# Two helices against a WXG100 protein: a walk through the variants

The chemical problem here is a long, mostly greasy surface with charge around it. The target is a WXG100 family type VII secretion protein from a Lachnospiraceae bacterium, one of a family of small helical proteins exported by bacteria. Its exposed helices offer leucine, isoleucine, valine and methionine, broken up by tyrosines and dotted with lysines and glutamates. A binder had to cover the grease without stranding a charge, and meet the charges where they lay.

Target sequence: MALEVKYEEIRANVIAKLEELSDEMITNLGTLDGIVGEIPGCAEGDVITAYINEYETIVADVYSKVNSGISQYCGQLESVCAEFEKVDTEMQSQIGGN

The binder was a minibinder of 84 residues, two helices joined by an acidic loop.

Starting binder sequence: MTEELIEKIEEVQEKVIEVGEEMEEAAEEARELFYDLSDDDDDDDTLEGEIEIALEALELAKLAMLRWVVLGRIIEAYEEKEES

Folding the sequences together gives this model.
Amino acid sequence: MALEVKYEEIRANVIAKLEELSDEMITNLGTLDGIVGEIPGCAEGDVITAYINEYETIVADVYSKVNSGISQYCGQLESVCAEFEKVDTEMQSQIGGN
Amino acid sequence: MTEELIEKIEEVQEKVIEVGEEMEEAAEEARELFYDLSDDDDDDDTLEGEIEIALEALELAKLAMLRWVVLGRIIEAYEEKEES
Repeated sequence: MALEVKYEEIRANVIAKLEELSDEMITNLGTLDGIVGEIPGCAEGDVITAYINEYETIVADVYSKVNSGISQYCGQLESVCAEFEKVDTEMQSQIGGN
Repeated sequence: MTEELIEKIEEVQEKVIEVGEEMEEAAEEARELFYDLSDDDDDDDTLEGEIEIALEALELAKLAMLRWVVLGRIIEAYEEKEES
């Protein structure tokens, strides 16, 4: 199996899939944020208030890390793929060129 | 906190777990493909570091959702006891 086929598989099957999953996760977290917003209307107390505040902190951190972390990971995967493709292209040019 | 809200939280928790598992599977596929291309992966984990940060955040979200489910069920139990 040629090396070029493997890094094209990463572009098609990993990078594109991770971007789709990131969007789905962000949507799910938004849905959950809406559900948590209904809790103050159903229950009261210092424990519930403290838990809501802790949850909001965690959700903000999760939004940031999922969006940024997945995007950076995919960007670095693409950079590596491009480096291998550049080497293959240069080798083919030297062989074919004169 | 109502049973309906608890069920909605549980449904989203299941989706968060499923998405996280699919992300981990995609990252593992990339590791296998790049591992065949490079043999010094153990010393520098920058690529793995980015996805690990995102997966860790998903784990925190799962724990937060579990805390909500448990708290909601405790509140329901106390309300039933006071009515009887």

In the starting model, helix 1 ran along the target's Leu18, Leu21, Met25, Leu32 and Ile35, with Phe34 near its far end against Ile10, Leu77, Val80 and Phe84. Helix 2 placed Trp68 among Val36, Ile39, Tyr51 and Tyr55. Every verdict on binding below rests on a computed estimate of the interface, and the structures are models too; nothing was measured.

Each variant was built on the running best and compared with it. If it outperformed, all its substitutions were kept; otherwise all were dropped.

1. Variant 1 combined p.Met1Ser, p.Ala64Glu and p.Trp68Gln. Predicted affinity was essentially unchanged, so the starting design remained the running best. Met1, before helix 1, had touched the target's Ile39; Ala64 and Trp68, on helix 2, had covered Ile58 and the tyrosine-rich patch. None of the three replacements kept a steady contact. Why so much lost packing cost so little in the prediction, the contacts did not explain.

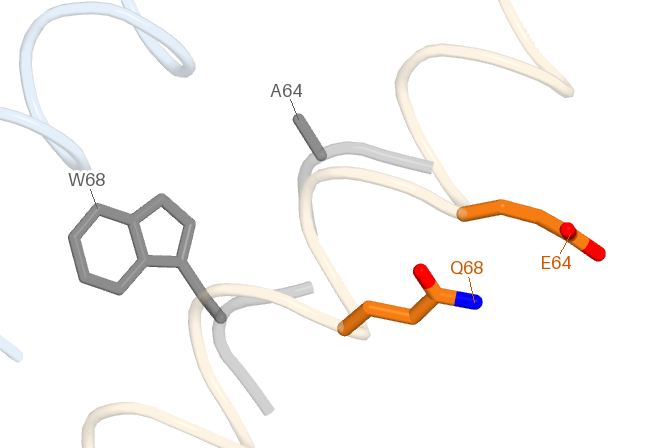
Close-up of p.Trp68Gln and p.Ala64Glu, with old side chains gray, new ones orange and the target blue, the old binder laid onto the new pose; no target residue is close enough to be drawn. The close-ups each come from a single predicted structure, whose polar contacts are dashed; some don't hold up in repeat predictions, and the text doesn't count them.

2. Variant 2 carried p.Ile51Ala and p.Ala61Asn, both on helix 2. It outperformed the running best in silico, and both substitutions were kept. Ala51 still lay against the target's Tyr73, as Ile51 had, while Asn61 gave up Ala61's contact with Val62. The modelled pose shifted, and Val16 on helix 1 gained contacts with Asn28 and Leu29. Perhaps the smaller Ala51 allowed a closer fit, but the pair was not separated.

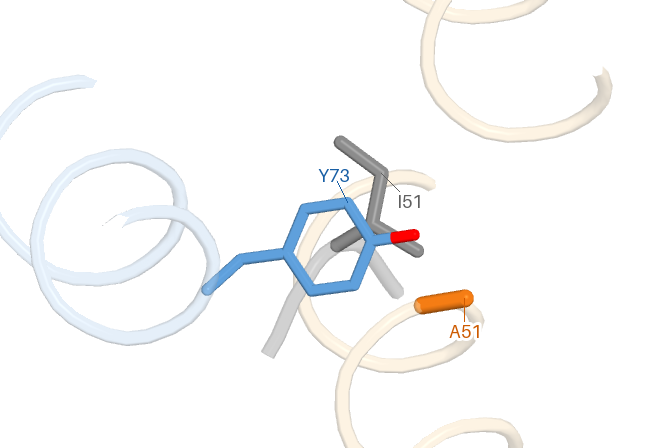
Close-up of p.Ile51Ala, the old binder laid onto the new pose, with the target's Tyr73.

3. Variant 3 brought together p.Met1Ile, p.Leu37Tyr and p.Lys62Tyr. The result was a predicted loss, and the running best stood. Leu37, at the end of helix 1, had rested on the target's Leu3 and Phe84; Lys62, on helix 2, had paired with Asp61, though near the like charge of Lys65. The model of this variant was too uncertain to read new contacts from. Losing the charge pair with Asp61 may have contributed.

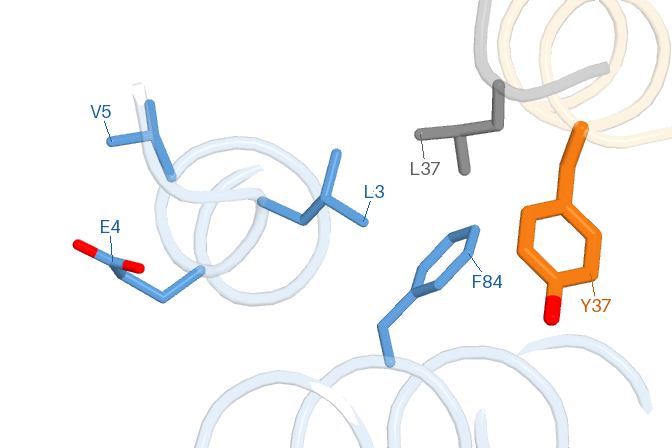
Close-up of p.Leu37Tyr, with the target's Leu3, Glu4, Val5 and Phe84.

4. Variant 4 joined p.Thr2Ser, p.Leu47Asp and p.Arg73Gln. Predicted affinity fell, and nothing was carried forward. Thr2 had no steady partner. Leu47, at the start of helix 2, had only grazed the target's Tyr73, Leu77 and Val80, whereas Arg73 had lain against Tyr51 and formed a salt bridge with Glu54. The new pose was again too uncertain to interpret. Neutral glutamine cannot form that salt bridge, which may account for part of the loss.

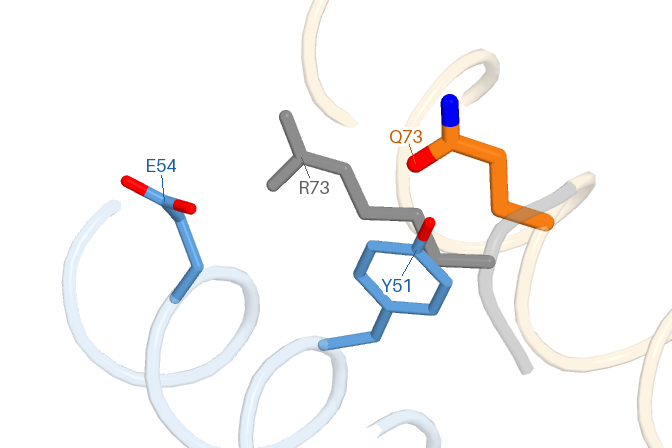
Close-up of p.Arg73Gln, with the target's Tyr51 and Glu54.

5. Variant 5 made four substitutions: p.Lys8Arg, p.Asp36Glu, p.Leu37Ile and p.Glu79Leu. It outperformed by a wide margin in silico, and all four entered the running best. On helix 1, Arg8 kept Lys8's contact with the target's Ile35 and added a salt bridge with Glu38. Ile37 exchanged Leu3 and Phe84 for Val5. Residues 36 and 79 had no steady contact before or after. The new charge pair probably helped, although the pose also shifted and the four were never tested apart.

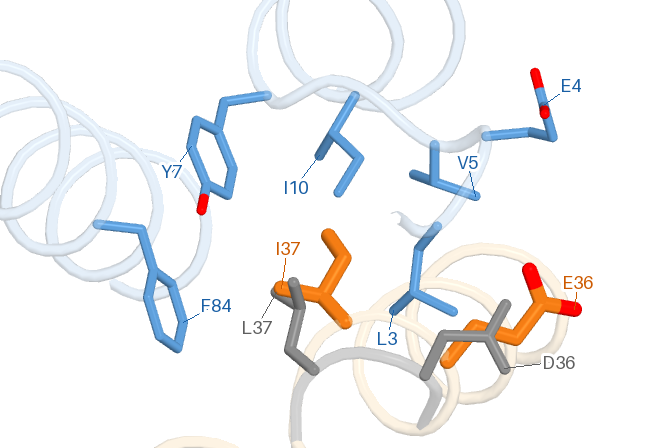
Close-up of p.Leu37Ile and p.Asp36Glu, with the target's Leu3, Glu4, Val5, Tyr7, Ile10 and Phe84.

6. Variant 6 combined p.Val16Ile, p.Phe34Val, p.Asn61Asp and p.Trp68Phe. A large predicted loss followed, so the running best held. Ile16 kept Val16's neighbors, Met25 and Asn28. Val34, however, only brushed the target's Ile10, where Phe34 had also covered Leu77, Val80 and Phe84. Asp61 lost Val62 and Val66, and Phe68 lost the whole tryptophan site, including a hydrogen bond to the backbone of Tyr51. Loss of aromatic bulk is a likely factor, shared among several changes.

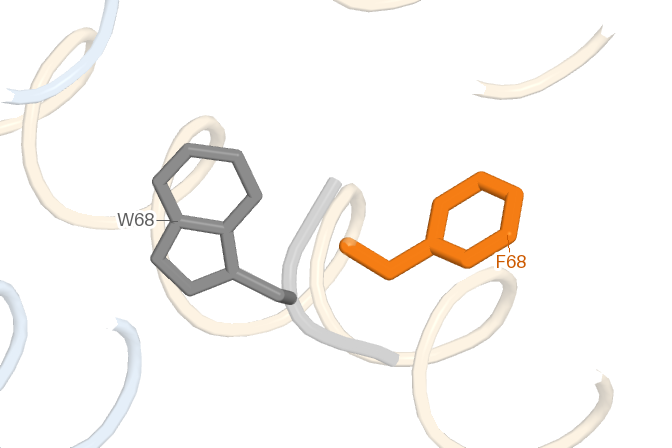
Close-up of p.Trp68Phe, the old binder laid onto the new pose; no target residue is close enough to be drawn.

7. Variant 7 paired p.Thr2Leu with p.Ile75Lys. It underperformed badly in silico, and neither substitution was kept. Leu2, at the start of helix 1, found the target's Ile39, where Thr2 had touched nothing steadily. Near the end of helix 2, Ile75 had sat against Val47 and Tyr51; Lys75 held neither. A charged lysine probably suited that greasy spot poorly, though the pose shifted and Met1 also lost its contacts.

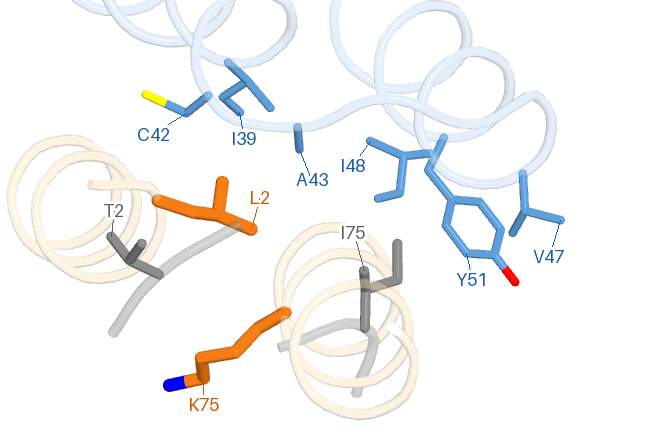
Close-up of p.Ile75Lys and p.Thr2Leu, with the target's Ile39, Cys42, Ala43, Val47, Ile48 and Tyr51.

8. Variant 8 held p.Glu22Gln, p.Ala30Glu, p.Glu36Asp and p.Ile37Pro, all on helix 1. Predicted affinity fell sharply, leaving the running best in place. Gln22 still met the target's Leu21. Glu30 kept Val14 and Leu77 and even gained a hydrogen bond to Tyr73, while Asp36 merely skimmed Ala2 and Leu3. Pro37 lost Ile37's contact with Val5. That lost greasy contact may have mattered, but four changes came at once.

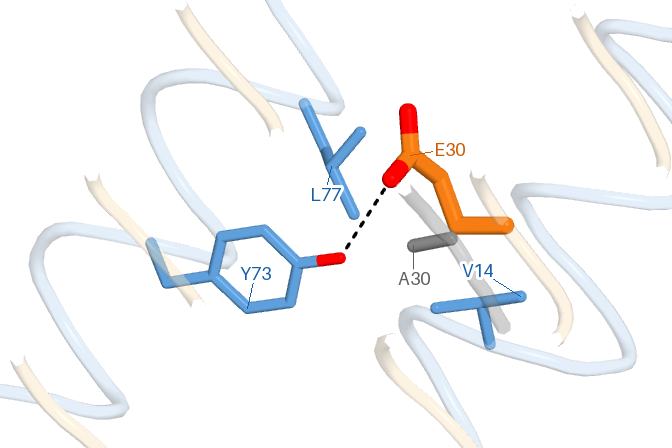
Close-up of p.Ala30Glu, with the target's Val14, Tyr73 and Leu77.

9. Variant 9 contained p.Ile9Ala, p.Asp41Ser and p.Gly72Met. This was a predicted loss, and the substitutions were dropped. Ile9, on helix 1, had reached both Leu32 and Ile35 of the target; Ala9 kept only Ile35. Loop residue 41 had no steady contact in either form, and Met72 on helix 2 lost even the faint touch Gly72 had made on Tyr51. Alanine's smaller size plausibly left Leu32 less well covered.

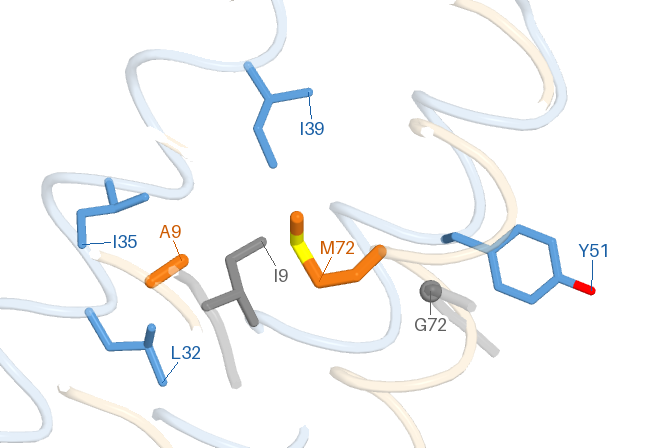
Close-up of p.Ile9Ala and p.Gly72Met, with the target's Leu32, Ile35, Ile39 and Tyr51.

10. Variant 10 put p.Arg8Phe, p.Glu36Arg and p.Arg67Thr together. It fell far short of the running best in silico, which therefore stayed. Phe8 lay on the target's Thr31 and Ile35 but could not replace Arg8's salt bridge with Glu38. Arg36 came faintly near Lys6, a like charge. On helix 2, Thr67 gained Leu29, Tyr55 and Ile58, where Arg67 had barely met Glu54. The extra packing did not rescue the prediction; the lost charge pair is one plausible reason.

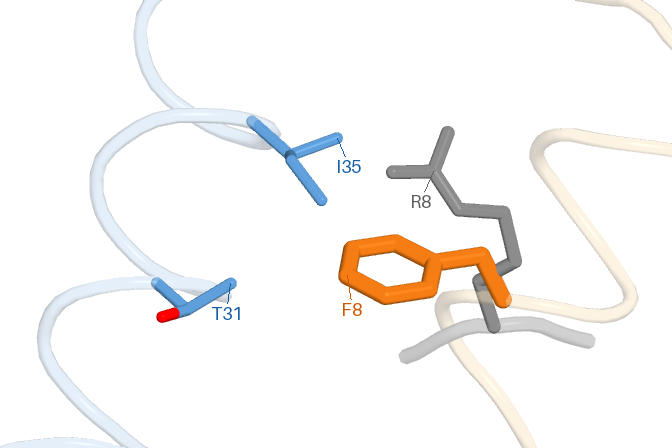
Close-up of p.Arg8Phe, the old binder laid onto the new pose, with the target's Thr31 and Ile35.

11. Variant 11 introduced p.Ala30Gly, p.Phe34Asn and p.Ala54Glu. The outcome was a large predicted loss, with no change to the running best. Gly30 and Asn34, on helix 1, retained only glancing contacts: residue 30 with the target's Val14, Tyr73 and Leu77, residue 34 with Ile10, Leu77 and Val80. Glu54, on helix 2, lost Ala54's place against Gly69. Polar asparagine was probably a poor substitute for phenylalanine among greasy neighbors, though its share cannot be isolated.

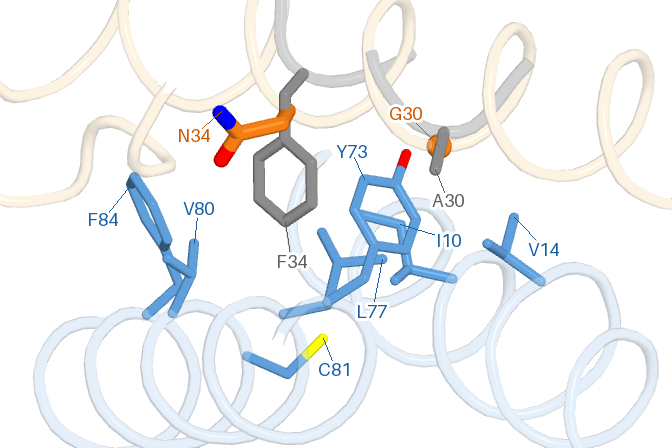
Close-up of p.Phe34Asn and p.Ala30Gly, with the target's Ile10, Val14, Tyr73, Leu77, Val80, Cys81 and Phe84.

12. Variant 12 brought in p.Thr2Leu, p.Leu33Asn and p.Glu83Phe. Predicted affinity rose, and all three joined the running best. Leu2 settled against the target's Ile39 and Ala43, where Thr2 had made no steady contact, while Met1 let go of Ile39 and Tyr51. Asn33 kept Leu33's contact with Ile10, and Phe83, near the binder's end, touched nothing steadily. The added greasy contact at residue 2 may explain some of the gain.

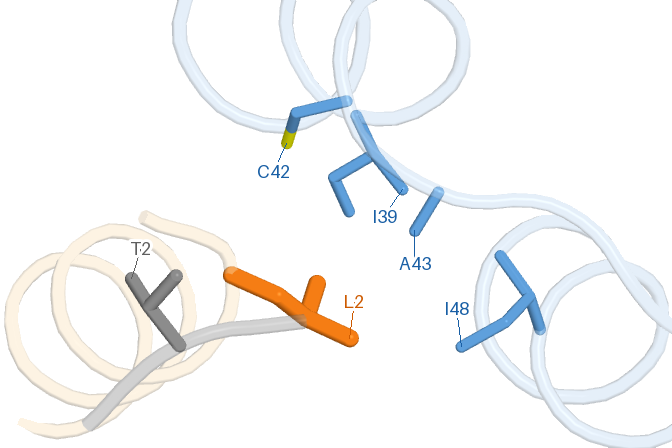
Close-up of p.Thr2Leu, with the target's Ile39, Cys42, Ala43 and Ile48.

13. Variant 13 returned to p.Ala64Glu and p.Trp68Gln, now without the change at residue 1. This time the predicted loss was large, and the running best was unchanged. Ala64 gave up the target's Ile58. Trp68 had by now settled among Leu32, Val36, Tyr51, Glu54, Tyr55 and Ile58, with a side-chain hydrogen bond to the backbone of Tyr51; Gln68 held none of it. In variant 1 the same pair had cost almost nothing, so the price probably depended on the pose that had since developed.

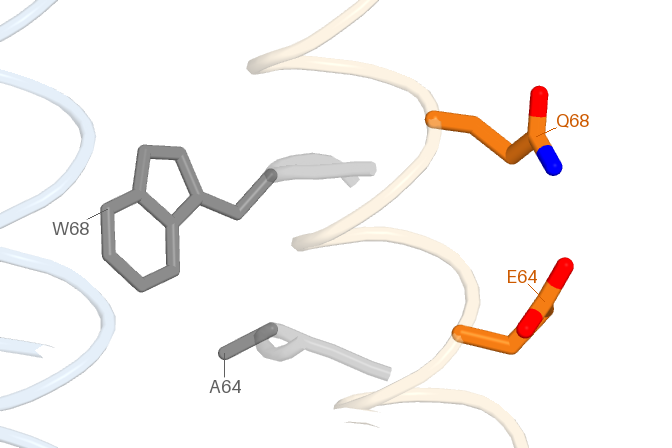
Close-up of p.Trp68Gln and p.Ala64Glu, the old binder laid onto the new pose; no target residue is close enough to be drawn.

14. Variant 14 set p.Leu58Tyr beside p.Trp68His, both on helix 2. It underperformed heavily in silico and was set aside. Tyr58 lost Leu58's contact with the target's Val66. His68 kept Tyr55 alone from the tryptophan's broad set of neighbors. Histidine is aromatic but smaller and more polar, so it probably filled the site less well; the change at residue 58 clouds the comparison.

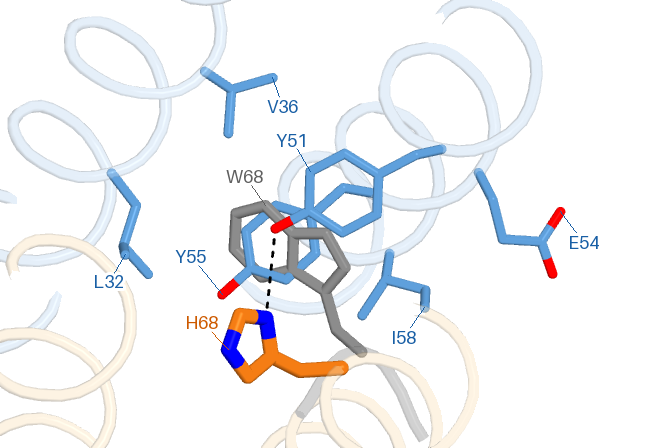
Close-up of p.Trp68His, with the target's Leu32, Val36, Tyr51, Glu54, Tyr55 and Ile58.

15. Variant 15 trimmed two side chains, p.Val19Ala on helix 1 and p.Leu47Ala on helix 2. Predicted affinity dropped steeply, and the running best remained. Ala19 only skimmed the target's Leu21, Glu24 and Met25, all of which Val19 had covered firmly. Ala47 likewise had just light contact with Tyr73, Gln76 and Val80, where Leu47 had packed well against Tyr73, Gln76 and Leu77. Reduced greasy bulk at both sites is the likely reason.

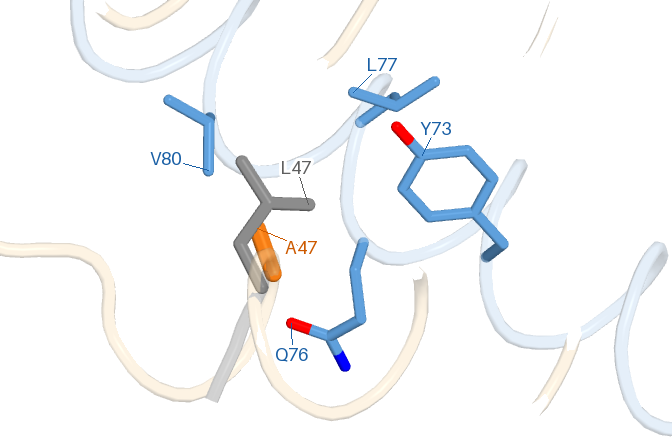
Close-up of p.Leu47Ala, with the target's Tyr73, Gln76, Leu77 and Val80.

16. Variant 16 mixed p.Ile9Val, p.Trp68Lys and p.Gly72Phe. There was a large predicted loss, and none of it was retained. Val9 kept the target's Leu32 and Ile35 but lost Tyr51. Lys68 formed a salt bridge with Glu54 and still touched Tyr55 and Ile58, yet gave up Leu32, Val36 and Tyr51. Phe72 gained Tyr51 and Tyr55. One new charge pair probably did not repay the tryptophan's lost greasy contacts.

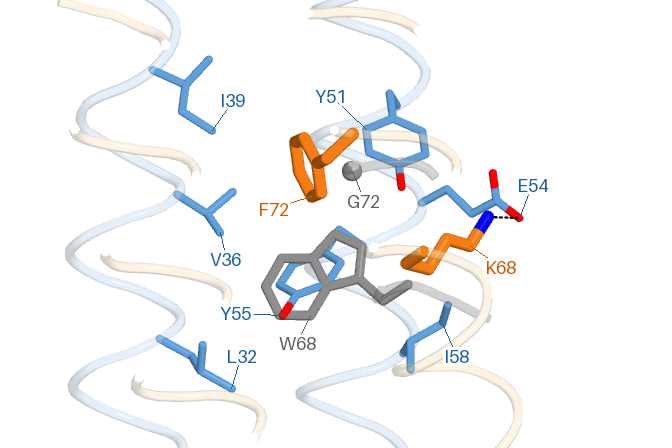
Close-up of p.Trp68Lys and p.Gly72Phe, with the target's Leu32, Val36, Ile39, Tyr51, Glu54, Tyr55 and Ile58.

17. Variant 17 assembled p.Glu3Arg, p.Ile6Leu and p.Asn61Met. It outperformed in silico, and its three substitutions were carried forward. Arg3 had no steady contact, and Leu6 kept Ile6's place on the target's Tyr51. On helix 2, Asn61 had touched Val62 and Val66; Met61 kept both and added Met25, Leu29 and Tyr63. A longer, greasier side chain plausibly suited that pocket, though the other two changes may have contributed.

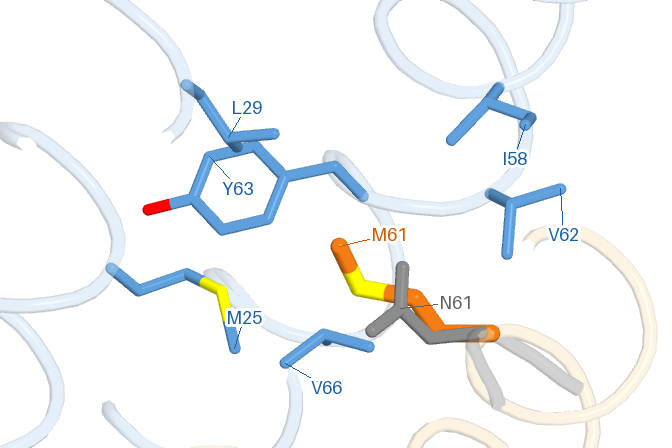
Close-up of p.Asn61Met, with the target's Met25, Leu29, Ile58, Val62, Tyr63 and Val66.

18. Variant 18 coupled p.Asp40Ala in the loop with p.Met65Leu on helix 2. It gave a predicted loss, and the running best stayed. Residue 40 had no steady contact in either form, and Leu65 still rested on the target's Ile58. Glu22 even gained a salt bridge with Lys17, while Ala54 lost Ile70. These contacts do not explain the decline.

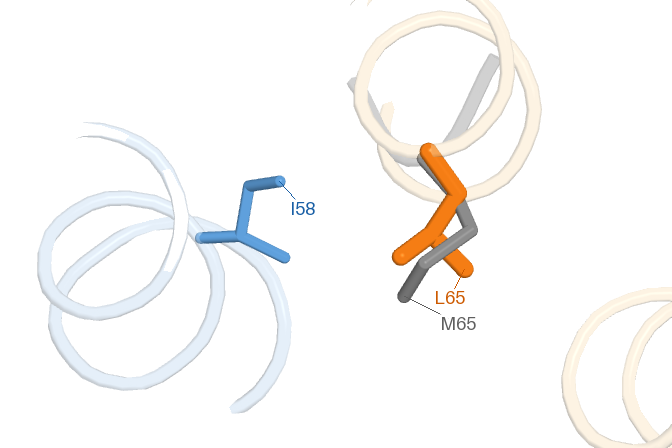
Close-up of p.Met65Leu, with the target's Ile58.

19. Variant 19 grouped p.Val16Ile, p.Asp41Ser and p.Leu55Gly. Predicted affinity fell far below that of the running best, which was kept. Ile16 held the target's Met25 and added Asn28. Residues 41 and 55 had no steady contact before or after, yet Thr46 and Leu47, at the start of helix 2, lost contacts with Gln76, and Leu47 also lost Tyr73. Which substitution caused this, the contacts do not show.

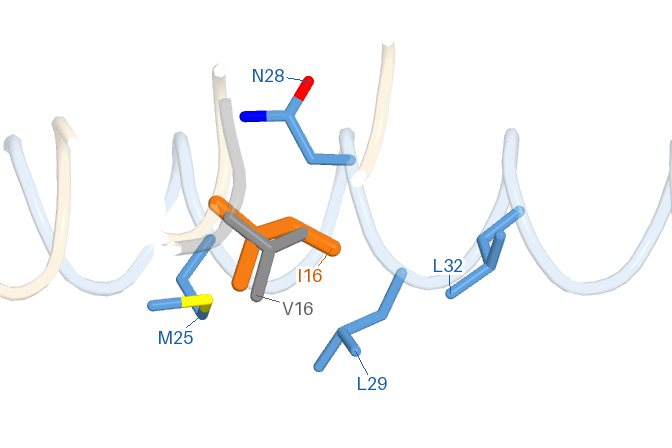
Close-up of p.Val16Ile, with the target's Met25, Asn28, Leu29 and Leu32.

The overall best was therefore the design from variant 17, predicted to be far better than the start.

Final binder sequence: MLRELLERIEEVQEKVIEVGEEMEEAAEEARENFYEISDDDDDDDTLEGEAEIALEALELMKLAMLRWVVLGRIIEAYLEKEFS

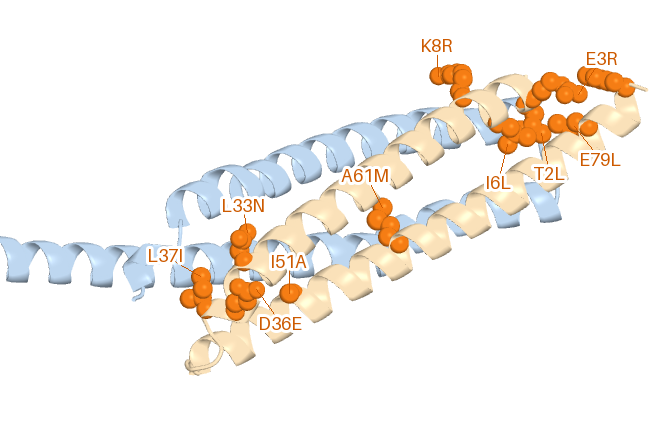
The whole final complex, target pale blue and binder pale orange, with the side chains that differ from the start as orange spheres.

What, then, did this target want from a binder? The predictions favored greasy side chains with enough bulk to cover its helices, plus charge where a partner waited. Trp68 was the clearest case: once the pose had developed, phenylalanine, glutamine, histidine and lysine all appeared in variants with large predicted losses. Its replacement had cost little at the start, and it was never changed alone.

At the other end, Phe34 was favored over valine or asparagine among Ile10, Leu77, Val80 and Phe84. Ile9, Val19, Leu47 and Ile75 also appeared to want their greasy bulk, since smaller or charged replacements came only in losing variants. Residue 61 seemed to prefer methionine, having passed through asparagine; aspartate there accompanied a large loss. Arg8 paired with Glu38 while lying on Ile35, and the predictions favored keeping both roles.

Not every site asked for size. Ala51 arrived with a gain, and Ala30 and Ala54 were best left small and uncharged, as far as grouped changes can tell. Leu2 appeared in one losing variant and one winning one, so its benefit remains tentative. Val16 and Met65 looked replaceable by their contacts, yet their variants lost for reasons unseen.

The predictions advise against putting charge in the greasy core, trimming the large side chains that fill it, or breaking a salt bridge for more packing. Because most substitutions travelled in groups, these are leanings to test, not rules.